Editing a minibinder against a Bacteroidota MIP18 family-like protein

The starting design is a helical minibinder of 91 residues, modelled with its N-terminal loop and helices 1 and 4 against a MIP18 family-like domain-containing protein from Bacteroidota.

Target: MTFDENDKNYDFQRRAEMVLYEVMDPELMVNIIDLGLVYDIDFPAEDKVHVLMTLTSPFCPMGDAIKMGVTNALEKEFPEIEVEIELTFEPAWNYDFVSPEGMMELQNR

Starting binder: SNYSAFGMTKEEMAKVLLNALAEEGDFILEKLENSEILSKEKKEKILDILRRYKKLLDEGVEDIDKDEYAKEFDDFTDEDWIKIFKLLAQR

The predicted pose of the binder on its target:
């Protein structure tokens, strides 16, 4: 995931990405950014953040846990922001989306 | 008292588990019954809490005091919750 440096929201997008490193996937115990679960972060309004993301499986019963963690992290960084999370499986997640850092975490187990 | 590795309070983690019971209760109970991720004492406690809560769900009770049931987990540690959520995230 890369942001356009010329986007008026670039600094907000970078801040949002940084706090989402704190949110762990419960199955793999790697943060959701390094797993490649977050496809996009956008600010459709000054008081709204939209996160496009996926899960490692559409059958994960702990999907609500990840969504609550994302919401809490973003609300802490951006007080009074409305958080909108859109789940998608197009494309479905796979291991090719994992960053080098995330892959190192998975292999060092 | 604060946030776990999942970005949630202990109370929030307990409520996520209780909410999941409505949709995946048989799966959750079976996974916990067949696992040894927790001490015997904690395993007996979580199963007792979840079975009592699920019984109310199955009886159609709609105003269950989720806060009261979540408080029964107050002695569960962050390590306990990590083990629970990791187990339940796996098919």
């Amino acid at each position: 995931m890369t942001f356009d440096e010329n986007d008026k929201n670039y600094d907000f997008q970078r801040r949002a990405e940084m706090v989402l490193y704190e949110v762990m996937d419960p199955e793999l115990m790697v943060n959701i950014i390094d797993l490649g679960l977050v496809y996009d972060i956008d600010f459709p309004a000054e008081d709204k953040v939209h996160v496009l993301m996926t899960l490692t499986s559409p059958f994960c019963p702990m999907g609500d846990a990840i969504k609550m963690g994302v919401t809490n992290a973003l609300e802490k960084e951006f007080p009074e922001i409305e958080v909108e999370i859109e789940l998608t499986f197009e494309p479905a997640w796979n291991y090719d989306f994992v960053s080098p850092e995330g892959m190192m975490e998975l292999q060092n187990r | 008292s604060n946030y776990s590795a999942f970005g949630m309070t202990k109370e929030e983690m307990a409520k996520v588990l209780l909410n999941a019971l409505a949709e995946e209760g048989d799966f959750i109970l079976e996974k916990l019954e067949n696992s040894e991720i927790l001490s015997k004492e904690k395993k007996e406690k979580i199963l007792d809490i979840l079975r009592r809560y699920k019984k109310l769900l199955d009886e159609g009770v709609e105003d269950i005091d989720k806060d009261e049931y979540a408080k029964e987990f107050d002695d569960f540690t962050d390590e306990d919750w990590i083990k629970i959520f990791k187990l339940l995230a796996q098919r």

In the binder's loop, F6 rests against target M24, P26 and M29. Binder M8, E12 and V16 cover the target helix bearing A65, M68 and N72, while binder F85 and A89 meet target M62. All structures and effects on binding here come from computation, not experiment. Below, target residues are labelled as such, and the rest are the binder's.

Step 1 combines E12V and A20K, for a large predicted loss. E12 lies against target M68 and hydrogen bonds to target N72, whereas A20 only grazes target M62. The variant cannot be placed reliably. Valine cannot make that hydrogen bond, a plausible cause, but the lysine may also contribute.

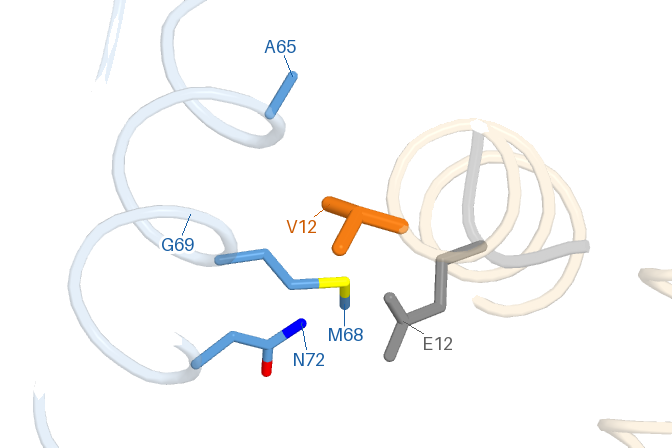
E12V, with the old side chain gray, the new one orange, and target A65, M68, G69 and N72 blue. Here and below, any dashes link polar atoms that lie close in one sampled model; the text follows the consensus of the predictions, so the two can differ.

Step 2 tries D78F with F85Y, and predicted affinity is about unchanged. Position 78 has no stable contact either way, and tyrosine covers target M62 and A65 as phenylalanine does. Contacts appear elsewhere with target M24, M29 and P61, without evident benefit, so the start remains the running best.

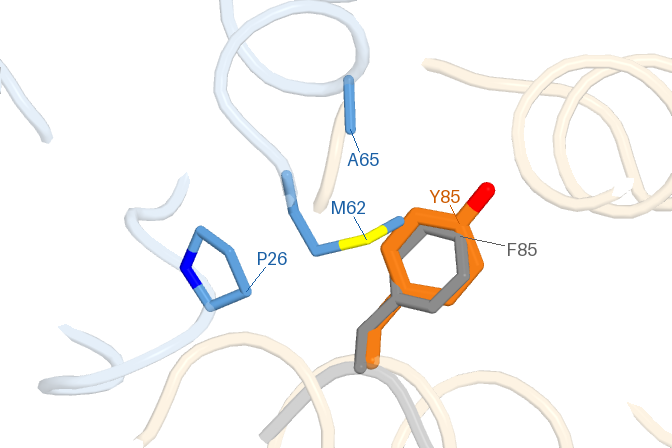
F85Y beside target P26, M62 and A65.

Step 3, E12L alone, is expected to reduce affinity sharply. Leucine could in principle supply a hydrophobic contact with target M68, but it has no polar group for target N72, and no dependable binding mode emerges.

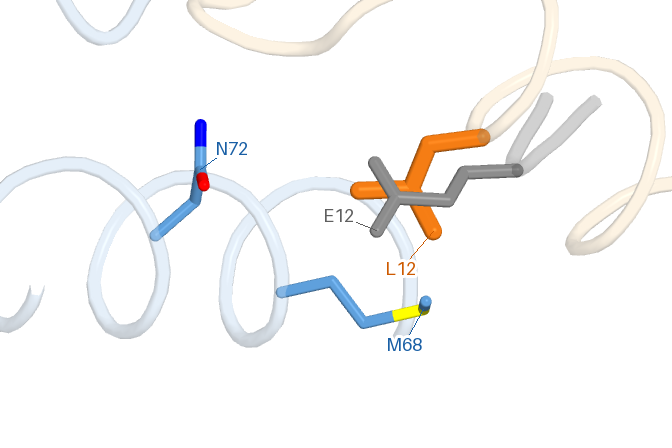
E12L with target M68 and N72.

Step 4 makes E12H, which is far inferior by the score. Again the binder's placement is uncertain. Histidine can form hydrogen bonds, so polarity alone seems insufficient. Glutamate's reach and flexibility may be what lets it lie along target M68 while bonding to target N72.

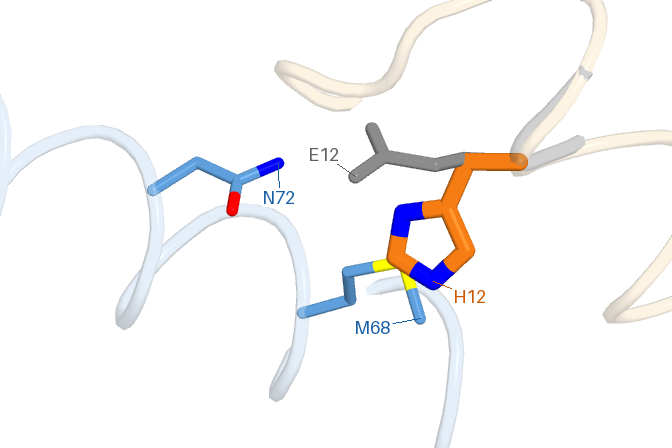
E12H, laid onto the earlier design's pose, near target M68 and N72.

Step 5 pairs F6R with A20Y, and the predicted effect is strongly negative. With no trustworthy complex, the new contacts are unknown. Charged arginine probably suits the nonpolar patch of target M24, P26 and M29 poorly, though a bulky tyrosine near target M62 could also be responsible.

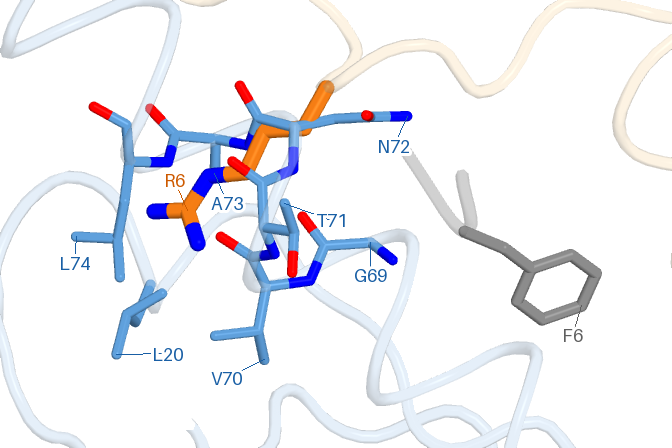
F6R, laid onto the earlier design's pose, with target L20 and the target stretch from G69 to L74.

Step 6 introduces K86H and gives a predicted gain. The lysine only brushes target P26, E27 and M29. Histidine hydrogen bonds to the backbone of target P26 and sits against target M29, and Q90 gains a hydrogen bond to the backbone of target E27. A compact ring that can both pack and bond seems to fit this loop better than a long, mobile chain. H86 joins the running best.

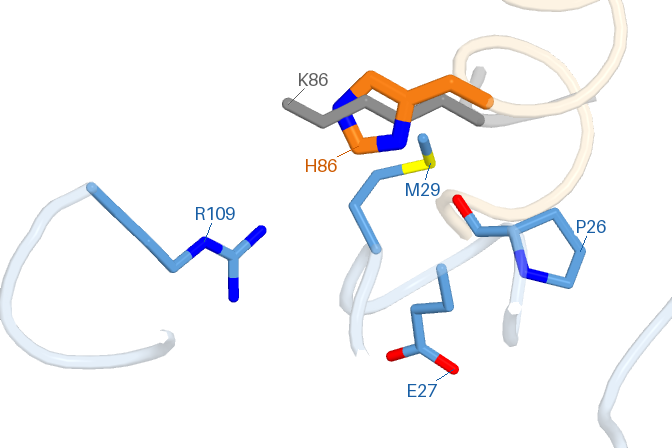
K86H among target P26, E27, M29 and R109.

Step 7, V16M with E24K, is predicted to be harmless but no help. Methionine keeps valine's contacts with target A65 and M68 and extends to target D64. K24 hydrogen bonds to the backbone of target P61, where E24 has no lasting contact. Extra contacts need not improve a prediction, and neither edit is kept.

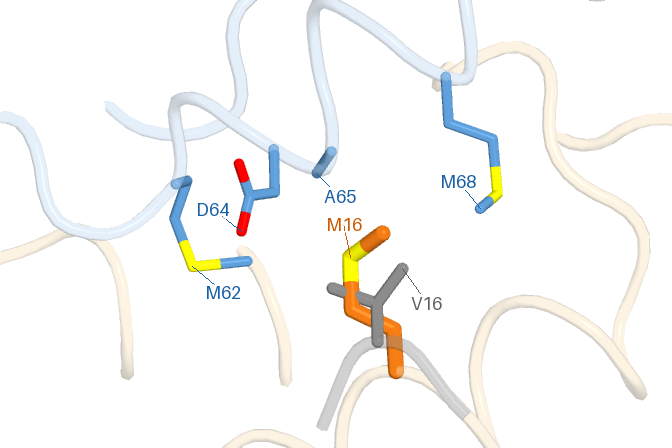
V16M beside target M62, D64, A65 and M68.

Step 8 brings A5F and A89M, a pair predicted to be very harmful. A5 touches target M24 and shares a backbone hydrogen bond with it, while A89 nestles among target P26, E27 and M62. The variant has no reliable placement. Methionine may overfill the space at 89, but the two enlargements cannot be separated.

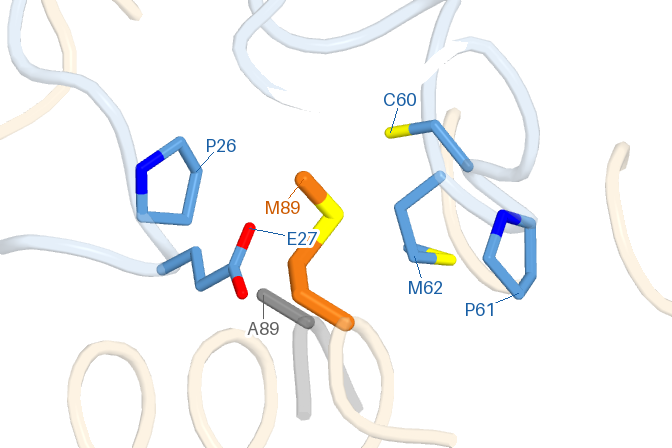
A89M with target P26, E27, C60, P61 and M62.

Step 9 combines M8L with F85Y, and the result is superior by the score. The partners stay the same: target A65 and M68 for position 8, target M62 and A65 for position 85. The contacts therefore do not explain the gain. F85Y made no difference alongside D78F, which hints at leucine or the combination, without settling it. Both edits are carried forward.

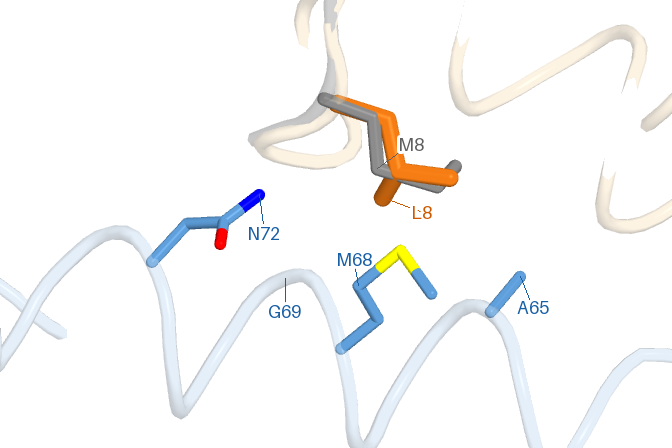
M8L near target A65, M68, G69 and N72.

Step 10 makes F6Y and D78N, for a predicted loss. Tyrosine still meets target M24, P26 and M29, and position 78 still has no stable partner. The added hydroxyl may be unwelcome on that nonpolar patch, although an indirect effect of N78 is possible.

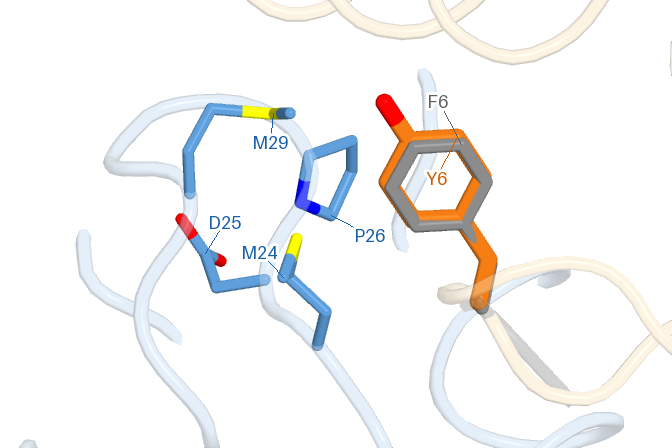
F6Y with target M24, D25, P26 and M29.

Step 11, A5L with F6W, is expected to reduce affinity greatly. L5 touches target M24 but loses alanine's backbone hydrogen bond. W6 bonds to that backbone instead and keeps target M24 and P26, while giving up target M29. Y3 also loses contact with target N72. The larger side chains appear to shift the binder's loop.

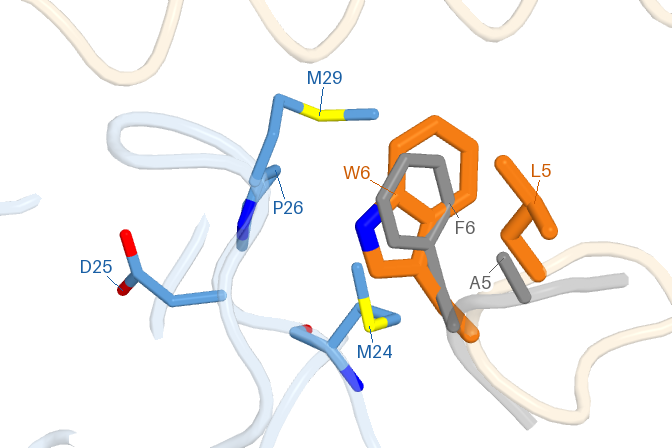
F6W and A5L beside target M24, D25, P26 and M29.

Step 12 tries A5K with V16M, and the predicted effect is neutral. K5 preserves both the backbone hydrogen bond and the contact with target M24. M16 again reaches target D64, and L8 picks up target G69, but the running best stays as it is.

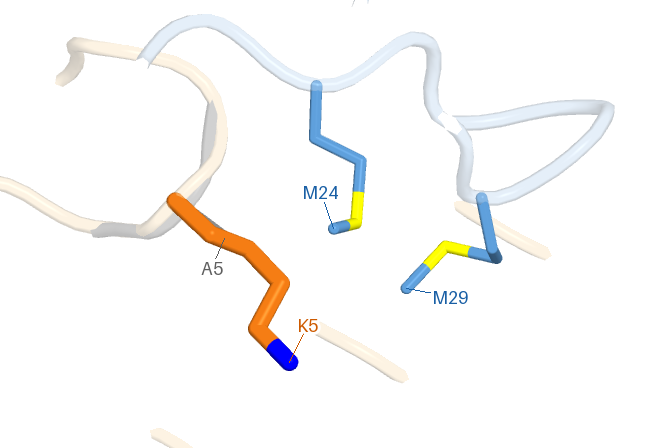
A5K near target M24 and M29.

Step 13 pairs E24K with F27Y and comes out about level by the score. Lysine turns a glancing contact with target P61 into a fuller one, and tyrosine leans on that proline just as phenylalanine does. Neither edit is retained here.

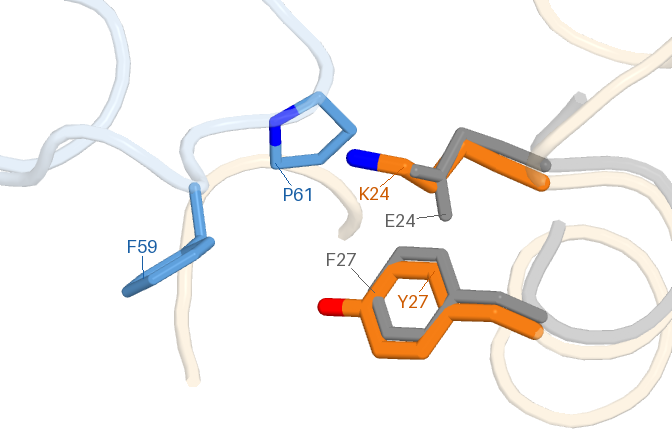
E24K and F27Y with target F59 and P61.

Step 14, V16M with L88I, leaves expected affinity much the same. M16 adds target D64 once more, and I88 settles against target M62, where leucine only skims target P61 and M62. The pair is dropped, and methionine's extra reach has yet to pay off in any pairing.

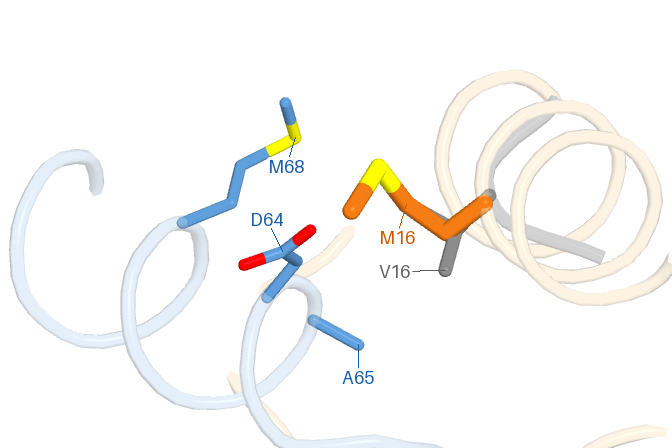
V16M next to target D64, A65 and M68.

Step 15 makes L8V and A89V, and the predicted loss is large. No convincing complex forms in the model. The shorter valine at 8 may cover target A65 and M68 less well, and the branched valine at 89 may crowd target P26, E27 and M62. Crowding would agree with step 8, but neither step isolates position 89.

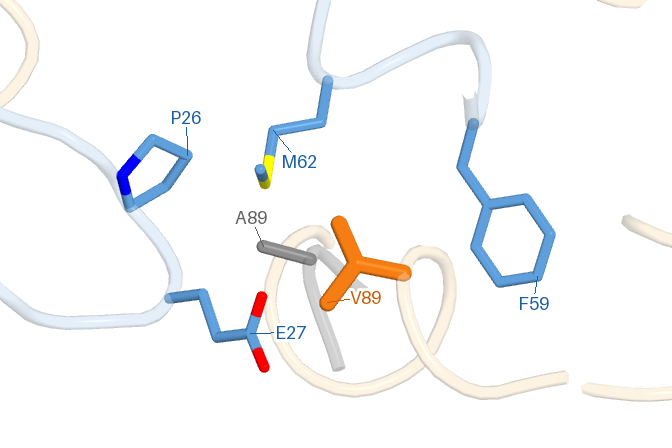
A89V among target P26, E27, F59 and M62.

Step 16 joins A5K with F27Y, which is expected to enhance affinity. K5 keeps alanine's backbone bond and contact with target M24, and Y27 stays on target P61, so the contacts offer no clear reason. Each edit appeared earlier in a neutral pair; they may work together, or their former partners may have masked a benefit. Both enter the running best.

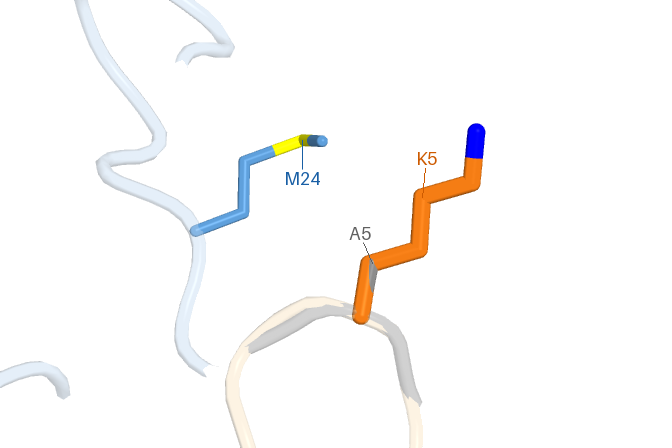
A5K beside target M24.

Step 17 combines F6Y with the reversion Y85F and is far inferior by the score. Position 6 keeps target M24, P26 and M29, and position 85 keeps target M62 and A65, leaving the loss unexplained by contacts. Both variants containing F6Y lose ground. The steeper drop here suggests that the hydroxyl of Y85 has value, although the background also differs from step 10.

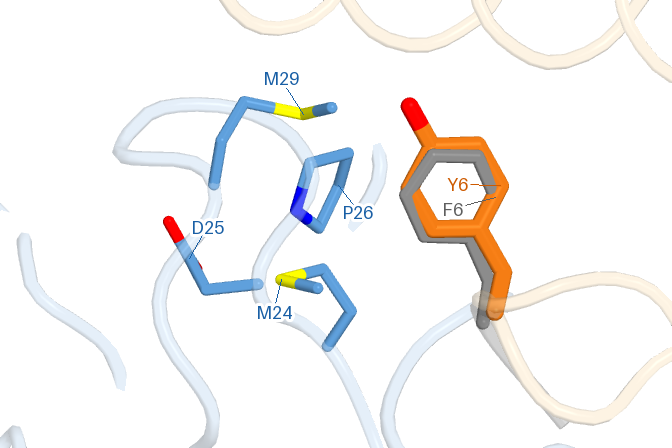
F6Y near target M24, D25, P26 and M29.

The overall best is the design from step 16, carrying A5K, M8L, F27Y, F85Y and K86H. It is far superior to the start by the score, and its interface is predicted with confidence.

Final binder: SNYSKFGLTKEEMAKVLLNALAEEGDYILEKLENSEILSKEKKEKILDILRRYKKLLDEGVEDIDKDEYAKEFDDFTDEDWIKIYHLLAQR

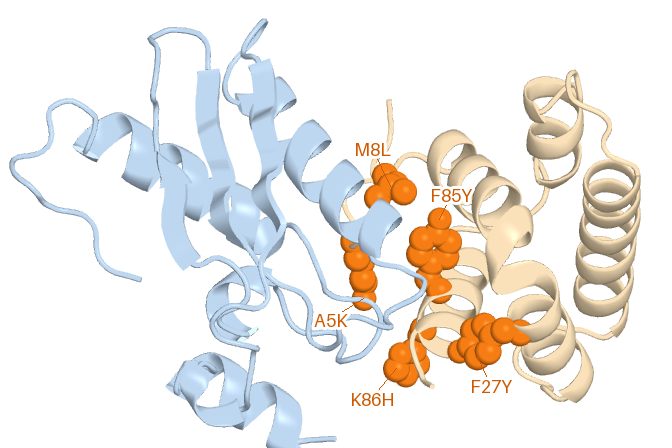
The final complex, with the target pale blue, the binder pale orange, and side chains that differ from the start as orange spheres.

Along the target loop from M24 to M29, the predictions favor phenylalanine at binder position 6 and a residue at 5, such as lysine or alanine, that preserves the backbone bond to target M24. They also favor histidine at 86, the only edit shown to help on its own, which in the final model bonds to the backbone of target P26 and E27.

On the target helix, they favor glutamate at 12 to span target M68 and N72, with Y3 and the backbone of G7 also meeting that asparagine. Aliphatic L8 and V16 cover target A65 and M68. Around target P61 and M62, the preferred design has tyrosines at 27 and 85 and a small alanine at 89.

The clearest thing to avoid is replacing E12, where valine, leucine and histidine all accompany large predicted losses. Changing F6 or enlarging A89 also looks unfavorable, though that evidence comes only from paired edits.